The surface this antibody Fv covered was mostly helical, with a row of glutamates beside a hydrophobic patch. It belonged to a hemerythrin-like domain-containing protein from Bacillales.

The target sequence was: MGGPSLRQQHAHHAIHEGGLSGAISKTEEVEELLEAKEYEVARQAAEHLLEYWETRILSHADAEEDGFYQEMETKQPDLKDAVIRLARDHELMRIIVRDTKALLAREGLTPEVLRQLHALLVVNAVHSRDEERLLFGEA

The starting design was: VH: QVQLVQSGAEVKKPGASVKVSCKGSGYSFLVRPIHWVRQAPGQRLEWIGEIQPLYGATKYNQKFKGRVTLTVDISASTAYMELSSLRSEDTAVYYCARFSLRQGLDIWGQGTLVTVSS VL: DVVMTQSPLSLPVTPGEPASISCRSSQSLVDSNGKNKLNWYLQKPGQSPQLLIYGASNRYSGVPDRFSGSGSGTDFTLKISRVEAEDVGVYYCMQGLKFPFTFGQGTKVEIK

Co-folded model of the target and the binder:
Amino acid sequence: MGGPSLRQQHAHHAIHEGGLSGAISKTEEVEELLEAKEYEVARQAAEHLLEYWETRILSHADAEEDGFYQEMETKQPDLKDAVIRLARDHELMRIIVRDTKALLAREGLTPEVLRQLHALLVVNAVHSRDEERLLFGEA
Amino acid sequence: QVQLVQSGAEVKKPGASVKVSCKGSGYSFLVRPIHWVRQAPGQRLEWIGEIQPLYGATKYNQKFKGRVTLTVDISASTAYMELSSLRSEDTAVYYCARFSLRQGLDIWGQGTLVTVSS
Amino acid sequence: DVVMTQSPLSLPVTPGEPASISCRSSQSLVDSNGKNKLNWYLQKPGQSPQLLIYGASNRYSGVPDRFSGSGSGTDFTLKISRVEAEDVGVYYCMQGLKFPFTFGQGTKVEIK
Repeated sequence: MGGPSLRQQHAHHAIHEGGLSGAISKTEEVEELLEAKEYEVARQAAEHLLEYWETRILSHADAEEDGFYQEMETKQPDLKDAVIRLARDHELMRIIVRDTKALLAREGLTPEVLRQLHALLVVNAVHSRDEERLLFGEA
Repeated sequence: QVQLVQSGAEVKKPGASVKVSCKGSGYSFLVRPIHWVRQAPGQRLEWIGEIQPLYGATKYNQKFKGRVTLTVDISASTAYMELSSLRSEDTAVYYCARFSLRQGLDIWGQGTLVTVSS
Repeated sequence: DVVMTQSPLSLPVTPGEPASISCRSSQSLVDSNGKNKLNWYLQKPGQSPQLLIYGASNRYSGVPDRFSGSGSGTDFTLKISRVEAEDVGVYYCMQGLKFPFTFGQGTKVEIK
């Protein structure tokens, strides 16, 4: 994904929608397995979901911070506050992923692990909306 | 305990609108789509549409094109179906159901009777 | 739309005897992962539908083992090995592969 052209804006949006949709589907799968009482398979699904967060969603977040956000701030310095807030959203997700992995390994697939997985969905959804509004708005 | 609780029965005149609510509890409302299905007296079940709570994304049966609107209030864990320009053939029991990726429509609400008569 | 056709539409049974219901779809219900997206529901009198079988052959949690589903592609069967009085109601098959989701006509099972 390159700079903020109209074509790249559309592709950027599609990547965020695809990533979150995948996370929702995988979270649903974890819950369905728990409801079916397939506890070990559910735990493995939760591990794969956290890997999905790291390798798909947070990898994209890393790329945004290393390139796109810096470019936007350089071209439009009045976007500095927006870039800081959006980068903070990414850091929240990194923290939650790291802590949830530790909790899952220590205690298994508990209700608290599920709450953290849902929190990631909410933070990502809010972040994606704010990113589109703040960086890709009508200007 | 997973359950979907719907609003009460409604009586409407032709041309009016109705809005049925469906409150989910005991599960992660945000991540599961809610589907709406109706059943006219003595008839088979008929799918109306789907809403994904996190996105607000909807899919509709084209049979209802332009007359049905699905919405959600995430903070209340409640989905809504609004059907406008009511006709006598819209008299039916309206159900909400939770969608499960592996299991399809697995948990159903108790149903809401909507009667359209002059 | 995918057309779902059930037979029989009415099935009077004697308690303790087996029952069998057929469902046929107008196109294959196999998804890209090889799963059959066919469900069976029971609607008891005055109640909402309840899930019995998903994925053509998997019993939903809490469903007695006298209920079994079979079939693949376009032809599916629900069997009740020994019908009990509590099994009366209307049975529906539903395809969940393509929107709009569609249901069979229903099979009314009742005690003779």

Every structure and outcome here was predicted by a model, and none was tested in the laboratory. H: and L: mark the binder's heavy and light chains, target residues have no prefix, and numbering is sequential along each chain. Each variant was built on, and compared with, the best design so far.

The first swap, H:Y55→L, replaced a CDR-H2 tyrosine resting on L20 and I24. The model rated it far more likely to bind, and it was carried forward. Leucine kept both contacts and added S21, while H:Q52 reached I24 and H:V31 shifted from L121 to T27 and E28. The smaller side chain probably let the loops seat better.

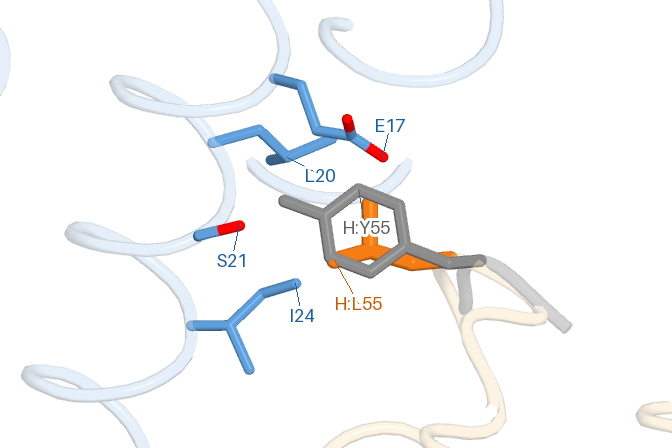
H:Y55→L, with the old side chain gray, the new one orange, and target residues including L20, S21 and I24 blue. Each close-up shows one of several predicted models, with close polar atoms joined by dashes; the discussion ignores those that don't recur across predictions.

In CDR-H3, H:S100→H and H:L101→E changed a serine hydrogen-bonded to E32 and a leucine holding E28 and E32 through packing and backbone bonds. Binding became far less likely, by the model. No reliable placement emerged, plausibly because the added glutamate was repelled by the acidic row.

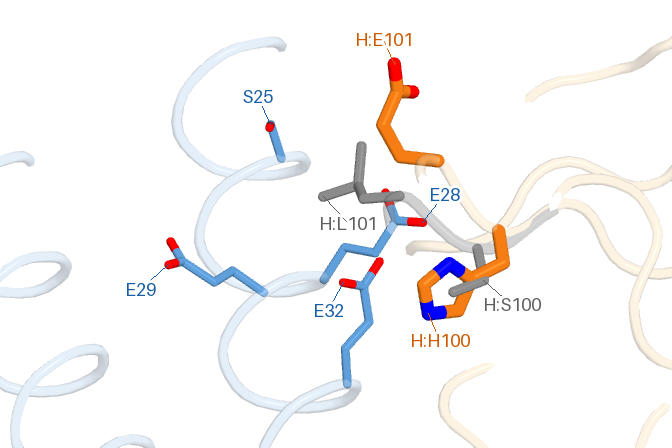
H:S100→H and H:L101→E near S25, E28, E29 and E32.

H:L54→F altered a CDR-H2 leucine touching I24, L121 and A125, while H:R102→Y replaced a CDR-H3 arginine salt-bridged to E38 and backbone-bonded to E32. This variant was predicted less likely to bind. Phenylalanine added L20 and V122, and tyrosine hydrogen-bonded to E29, but these gains may not have repaid the lost charge.

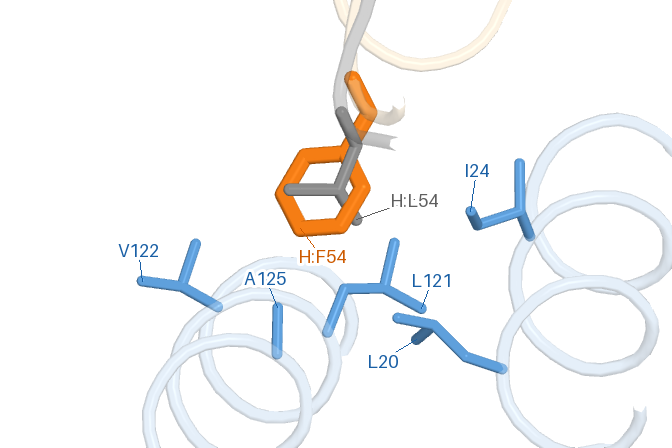
H:L54→F among L20, I24, L121, V122 and A125.

Next, H:R32→H replaced a CDR-H1 arginine that lay against E28 and paired with E35, and H:L54→D changed that same leucine on the hydrophobic patch. The model found binding far less likely and could not settle on a pose. Burying a carboxylate and removing a positive charge near glutamates could each have been costly.

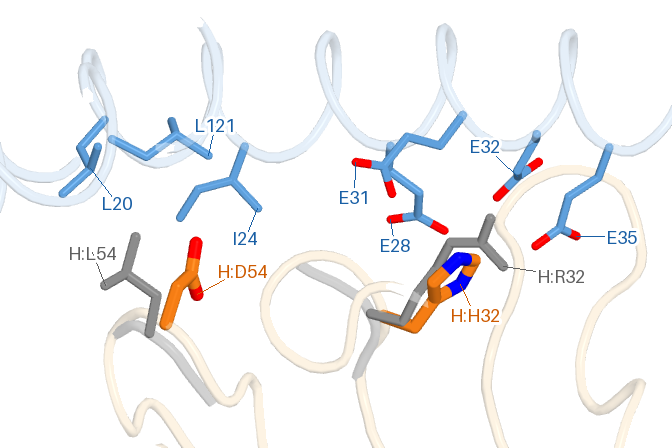
H:R32→H and H:L54→D laid onto the earlier design's pose, near I24, E28, E35 and L121.

H:R98→F changed only a CDR-H3 arginine salt-bridged to E35. By the model, the variant was less likely to bind. Phenylalanine found no lasting partner, and H:L101 and H:R102 lost their backbone bonds to E32, suggesting that the arginine also steadied the loop.

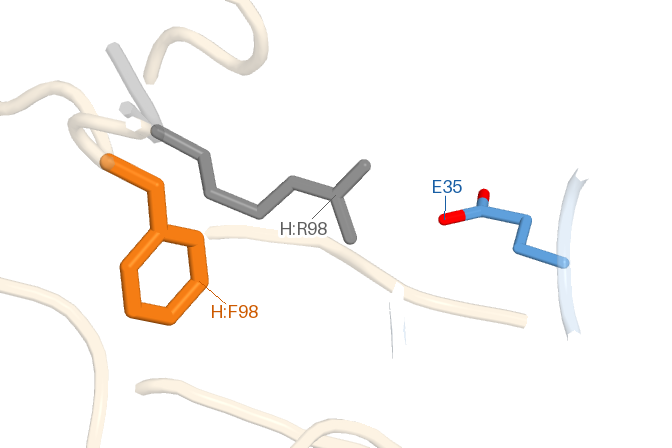
H:R98→F beside E35.

H:L30→W, at a CDR-H1 leucine that grazed V122, came with H:R102→N, at the arginine contacting E32 and E38. Predicted binding was far less likely. With no dependable pose, the cause was unclear, though extra bulk and lost charge were both candidates.

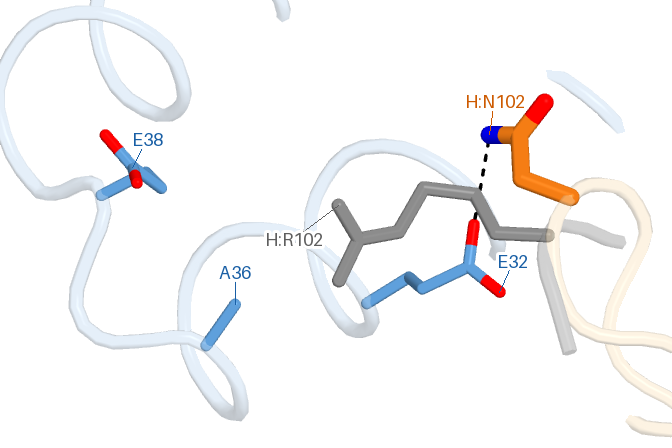
H:R102→N near E32, A36 and E38.

H:S100→K and H:L101→N revisited the pair holding E28 and E32. This variant came out far less likely to bind in the model. Lysine bridged to E35 while H:R98 lost its own bridge there, and asparagine kept only a backbone bond to E32. Although H:R32 gained salt bridges, the added charge may have disrupted an existing network.

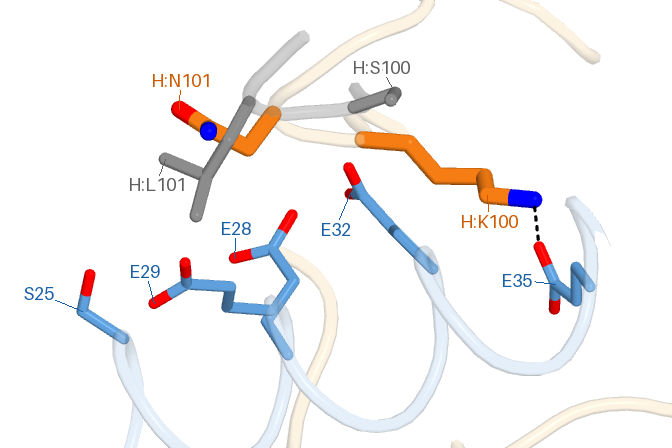
H:S100→K and H:L101→N near E28, E32 and E35.

H:S28→F replaced a CDR-H1 serine hydrogen-bonded to E31, and H:L101→Q replaced the leucine on E28 and E32. The model judged the result more likely to bind, making it the best design so far. Phenylalanine lay against E31 and H118, and glutamine hydrogen-bonded to the side chain and backbone of S25, though H:R102 lost E38. The ring's packing, the neutral amide's bonds or both may have helped.

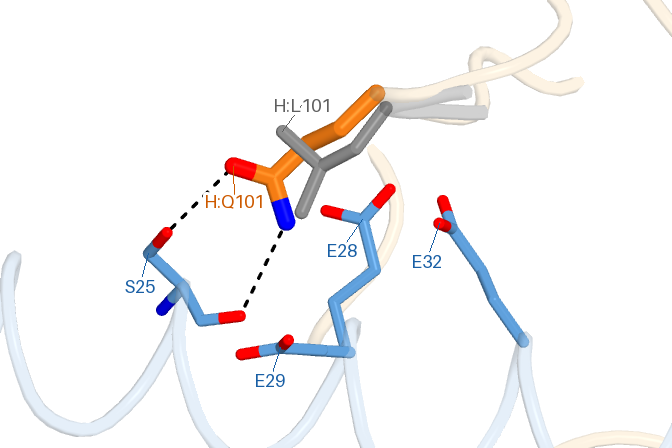
H:L101→Q near S25, E28, E29 and E32.

H:R32→K and H:Q101→V then changed the arginine on E28 and E35 and the new glutamine on S25 and E28. Together they made binding less likely, by the model. Lysine paired with E28 and E32 instead of E35, and valine, lacking a polar side chain, lost S25. Either loss could have mattered.

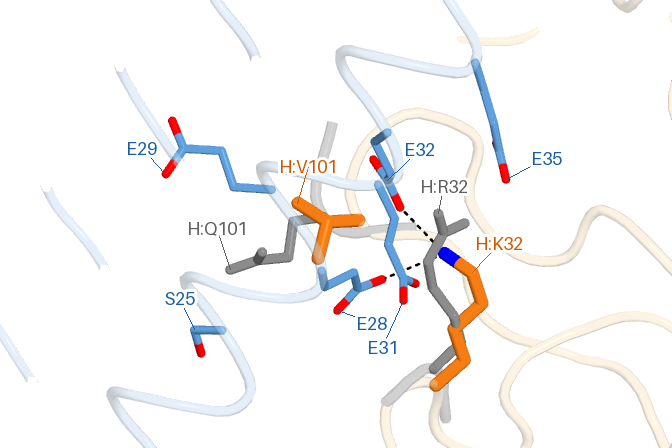
H:R32→K and H:Q101→V near S25, E28, E32 and E35.

H:L55→Y and H:Q101→L restored the starting residues where leucine touched L20 and I24 and glutamine bonded to S25. The computed result was a design far less likely to bind. Tyrosine moved to A125, leucine met I24 and S25 without the hydrogen bonds to S25, and H:R32 lost E35. This fitted the earlier preference for leucine at H:55, although the two effects were not separated.

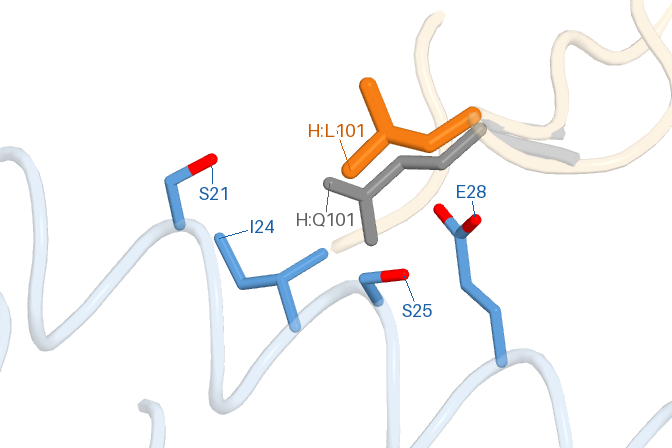
H:Q101→L, with the old binder laid onto the new pose, near S21, I24, S25 and E28.

In CDR-H1, H:Y27→K and H:L30→F changed residues that only brushed E35 and V122, respectively. The model considered this variant less likely to bind. Lysine made no stable contact, while phenylalanine covered H118, L121 and V122. H:V31 lost T27, hinting that the loop had shifted.

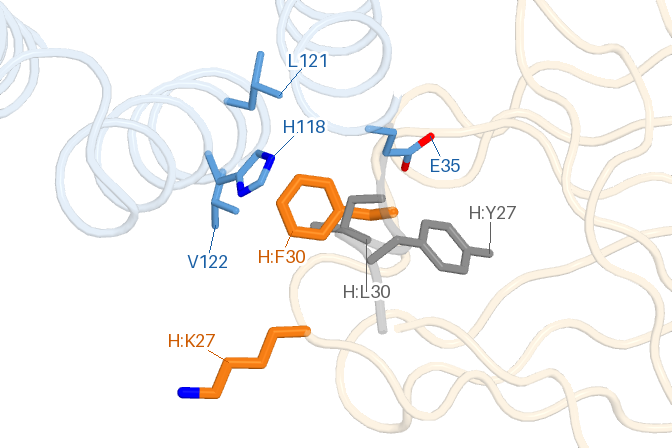
H:Y27→K and H:L30→F near E35, H118, L121 and V122.

H:L30→M changed just the leucine skimming V122. Binding was about as likely as before, by the model, so leucine stayed. Methionine reached H118, L121 and V122, but the extra contact brought no evident benefit.

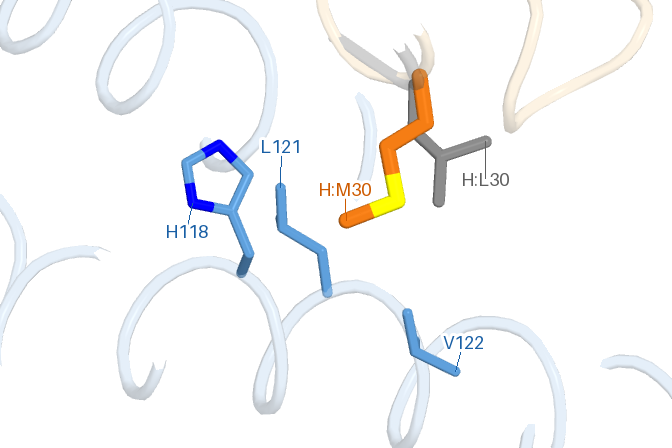
H:L30→M beside H118, L121 and V122.

H:L30→F was also tried alone, at the same light contact with V122. It left the design less likely to bind in the prediction. The ring touched only H118, and H:L54 lost A125, so a rigid aromatic probably fitted less comfortably than a flexible chain.

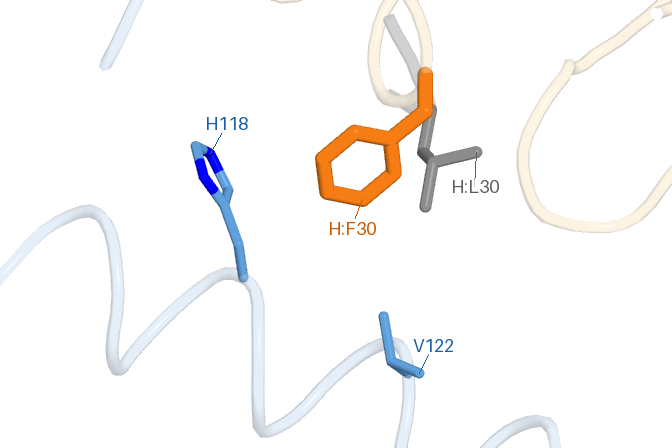
H:L30→F beside H118 and V122.

H:R32→K, at the arginine on E28 and E35, was combined with H:Q52→L, at a CDR-H2 glutamine resting on I24. The model rated binding far less likely. Lysine again turned to E28 and E32, H:R98 also lost E35, and leucine scarcely reached I24. Leaving E35 without either arginine was a plausible cause.

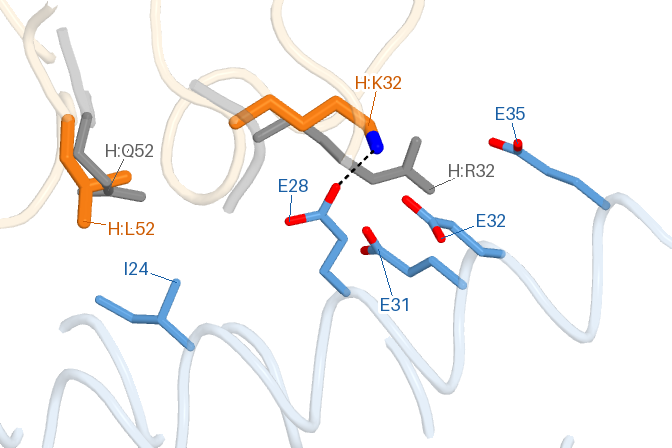
H:R32→K and H:Q52→L near I24, E28, E32 and E35.

H:Q52→E and H:S100→A changed the glutamine on I24 and the serine bonded to E32. This pair was less likely to bind, according to the model. Glutamate hardly met I24, and alanine touched E32 without a hydrogen bond. H:R102 regained E38, but the added negative charge or the missing hydroxyl may have outweighed that.

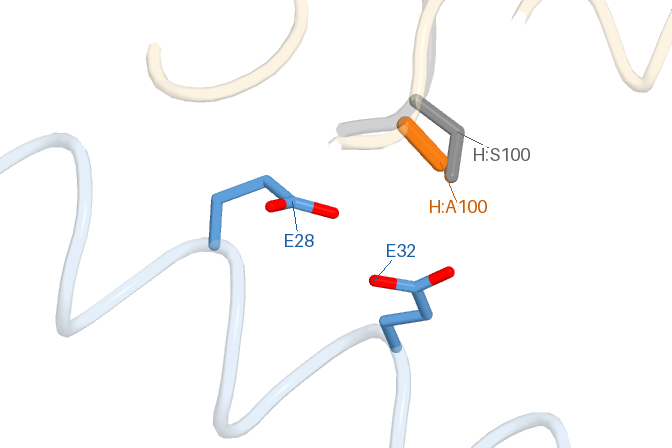
H:S100→A beside E28 and E32.

H:R32→P and H:R98→Q replaced both arginines paired with E35. By the model, binding was far less likely. The binder's position was uncertain, presumably because both salt bridges were gone, and proline may also have distorted CDR-H1.

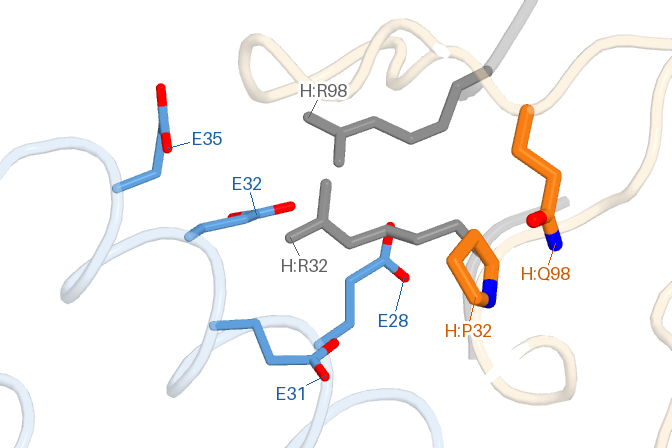
H:R32→P and H:R98→Q near E28, E31, E32 and E35.

H:L30→I and H:P33→K changed CDR-H1 residues in faint contact with V122 and E28, respectively. The variant was predicted more likely to bind, and both swaps were kept. Isoleucine settled against H118 and L121, while lysine had no steady partner. Isoleucine's shape, lysine's charge near an acidic surface or a backbone freed of proline could each have contributed.

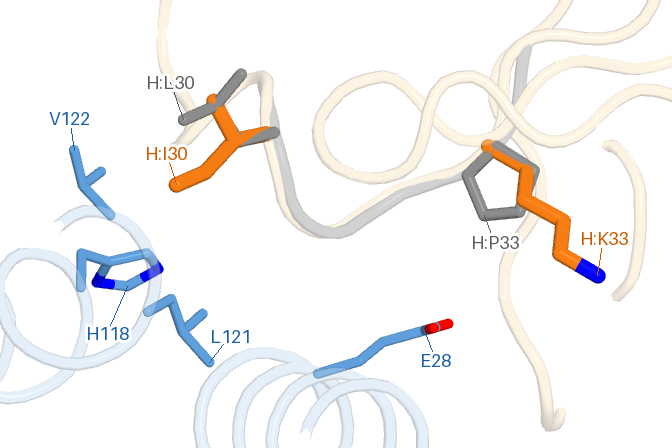
H:L30→I and H:P33→K near E28, H118, L121 and V122.

That variant was the best overall, carrying H:S28→F, H:L30→I, H:P33→K, H:Y55→L and H:L101→Q. The model was confident in its interface and rated it far more likely to bind than the start.

Its sequence was: VH: QVQLVQSGAEVKKPGASVKVSCKGSGYFFIVRKIHWVRQAPGQRLEWIGEIQPLLGATKYNQKFKGRVTLTVDISASTAYMELSSLRSEDTAVYYCARFSQRQGLDIWGQGTLVTVSS VL: DVVMTQSPLSLPVTPGEPASISCRSSQSLVDSNGKNKLNWYLQKPGQSPQLLIYGASNRYSGVPDRFSGSGSGTDFTLKISRVEAEDVGVYYCMQGLKFPFTFGQGTKVEIK

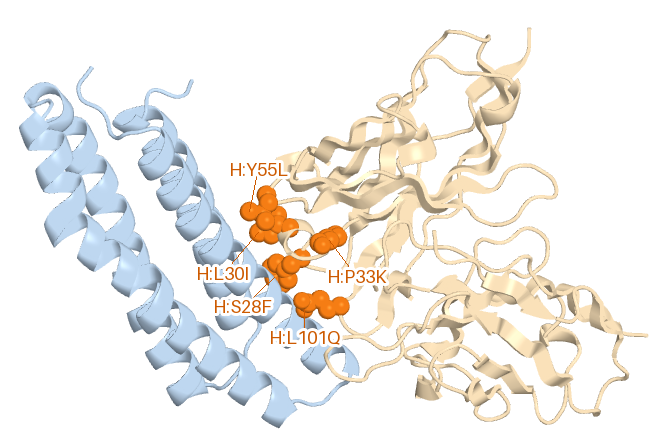
The final complex, with the target pale blue, the binder pale orange and side chains that differ from the start as orange spheres.

The predictions favored a binder whose heavy-chain loops matched both parts of this surface. On the hydrophobic side, they preferred medium-sized aliphatic residues: H:L55 on L20 and I24, H:L54 extending to L121 and A125, and H:I30 on H118 and L121. H:Q52 also rested on I24, and a ring was accommodated at H:F28, against E31, L114 and H118. On the acidic side, they favored arginines at H:32 and H:98 to hold E35, with neutral hydrogen-bonding side chains at H:S100 for E32 and H:Q101 for S25.

They disfavored aromatics at H:30 and H:55 and the loss of H:R98, each shown by a single swap. Paired swaps also argued, less directly, against acidic residues at H:52, H:54 and H:101, and against lysine in place of H:R32 or H:S100. More contact or more positive charge alone did not reliably make predicted binding more likely.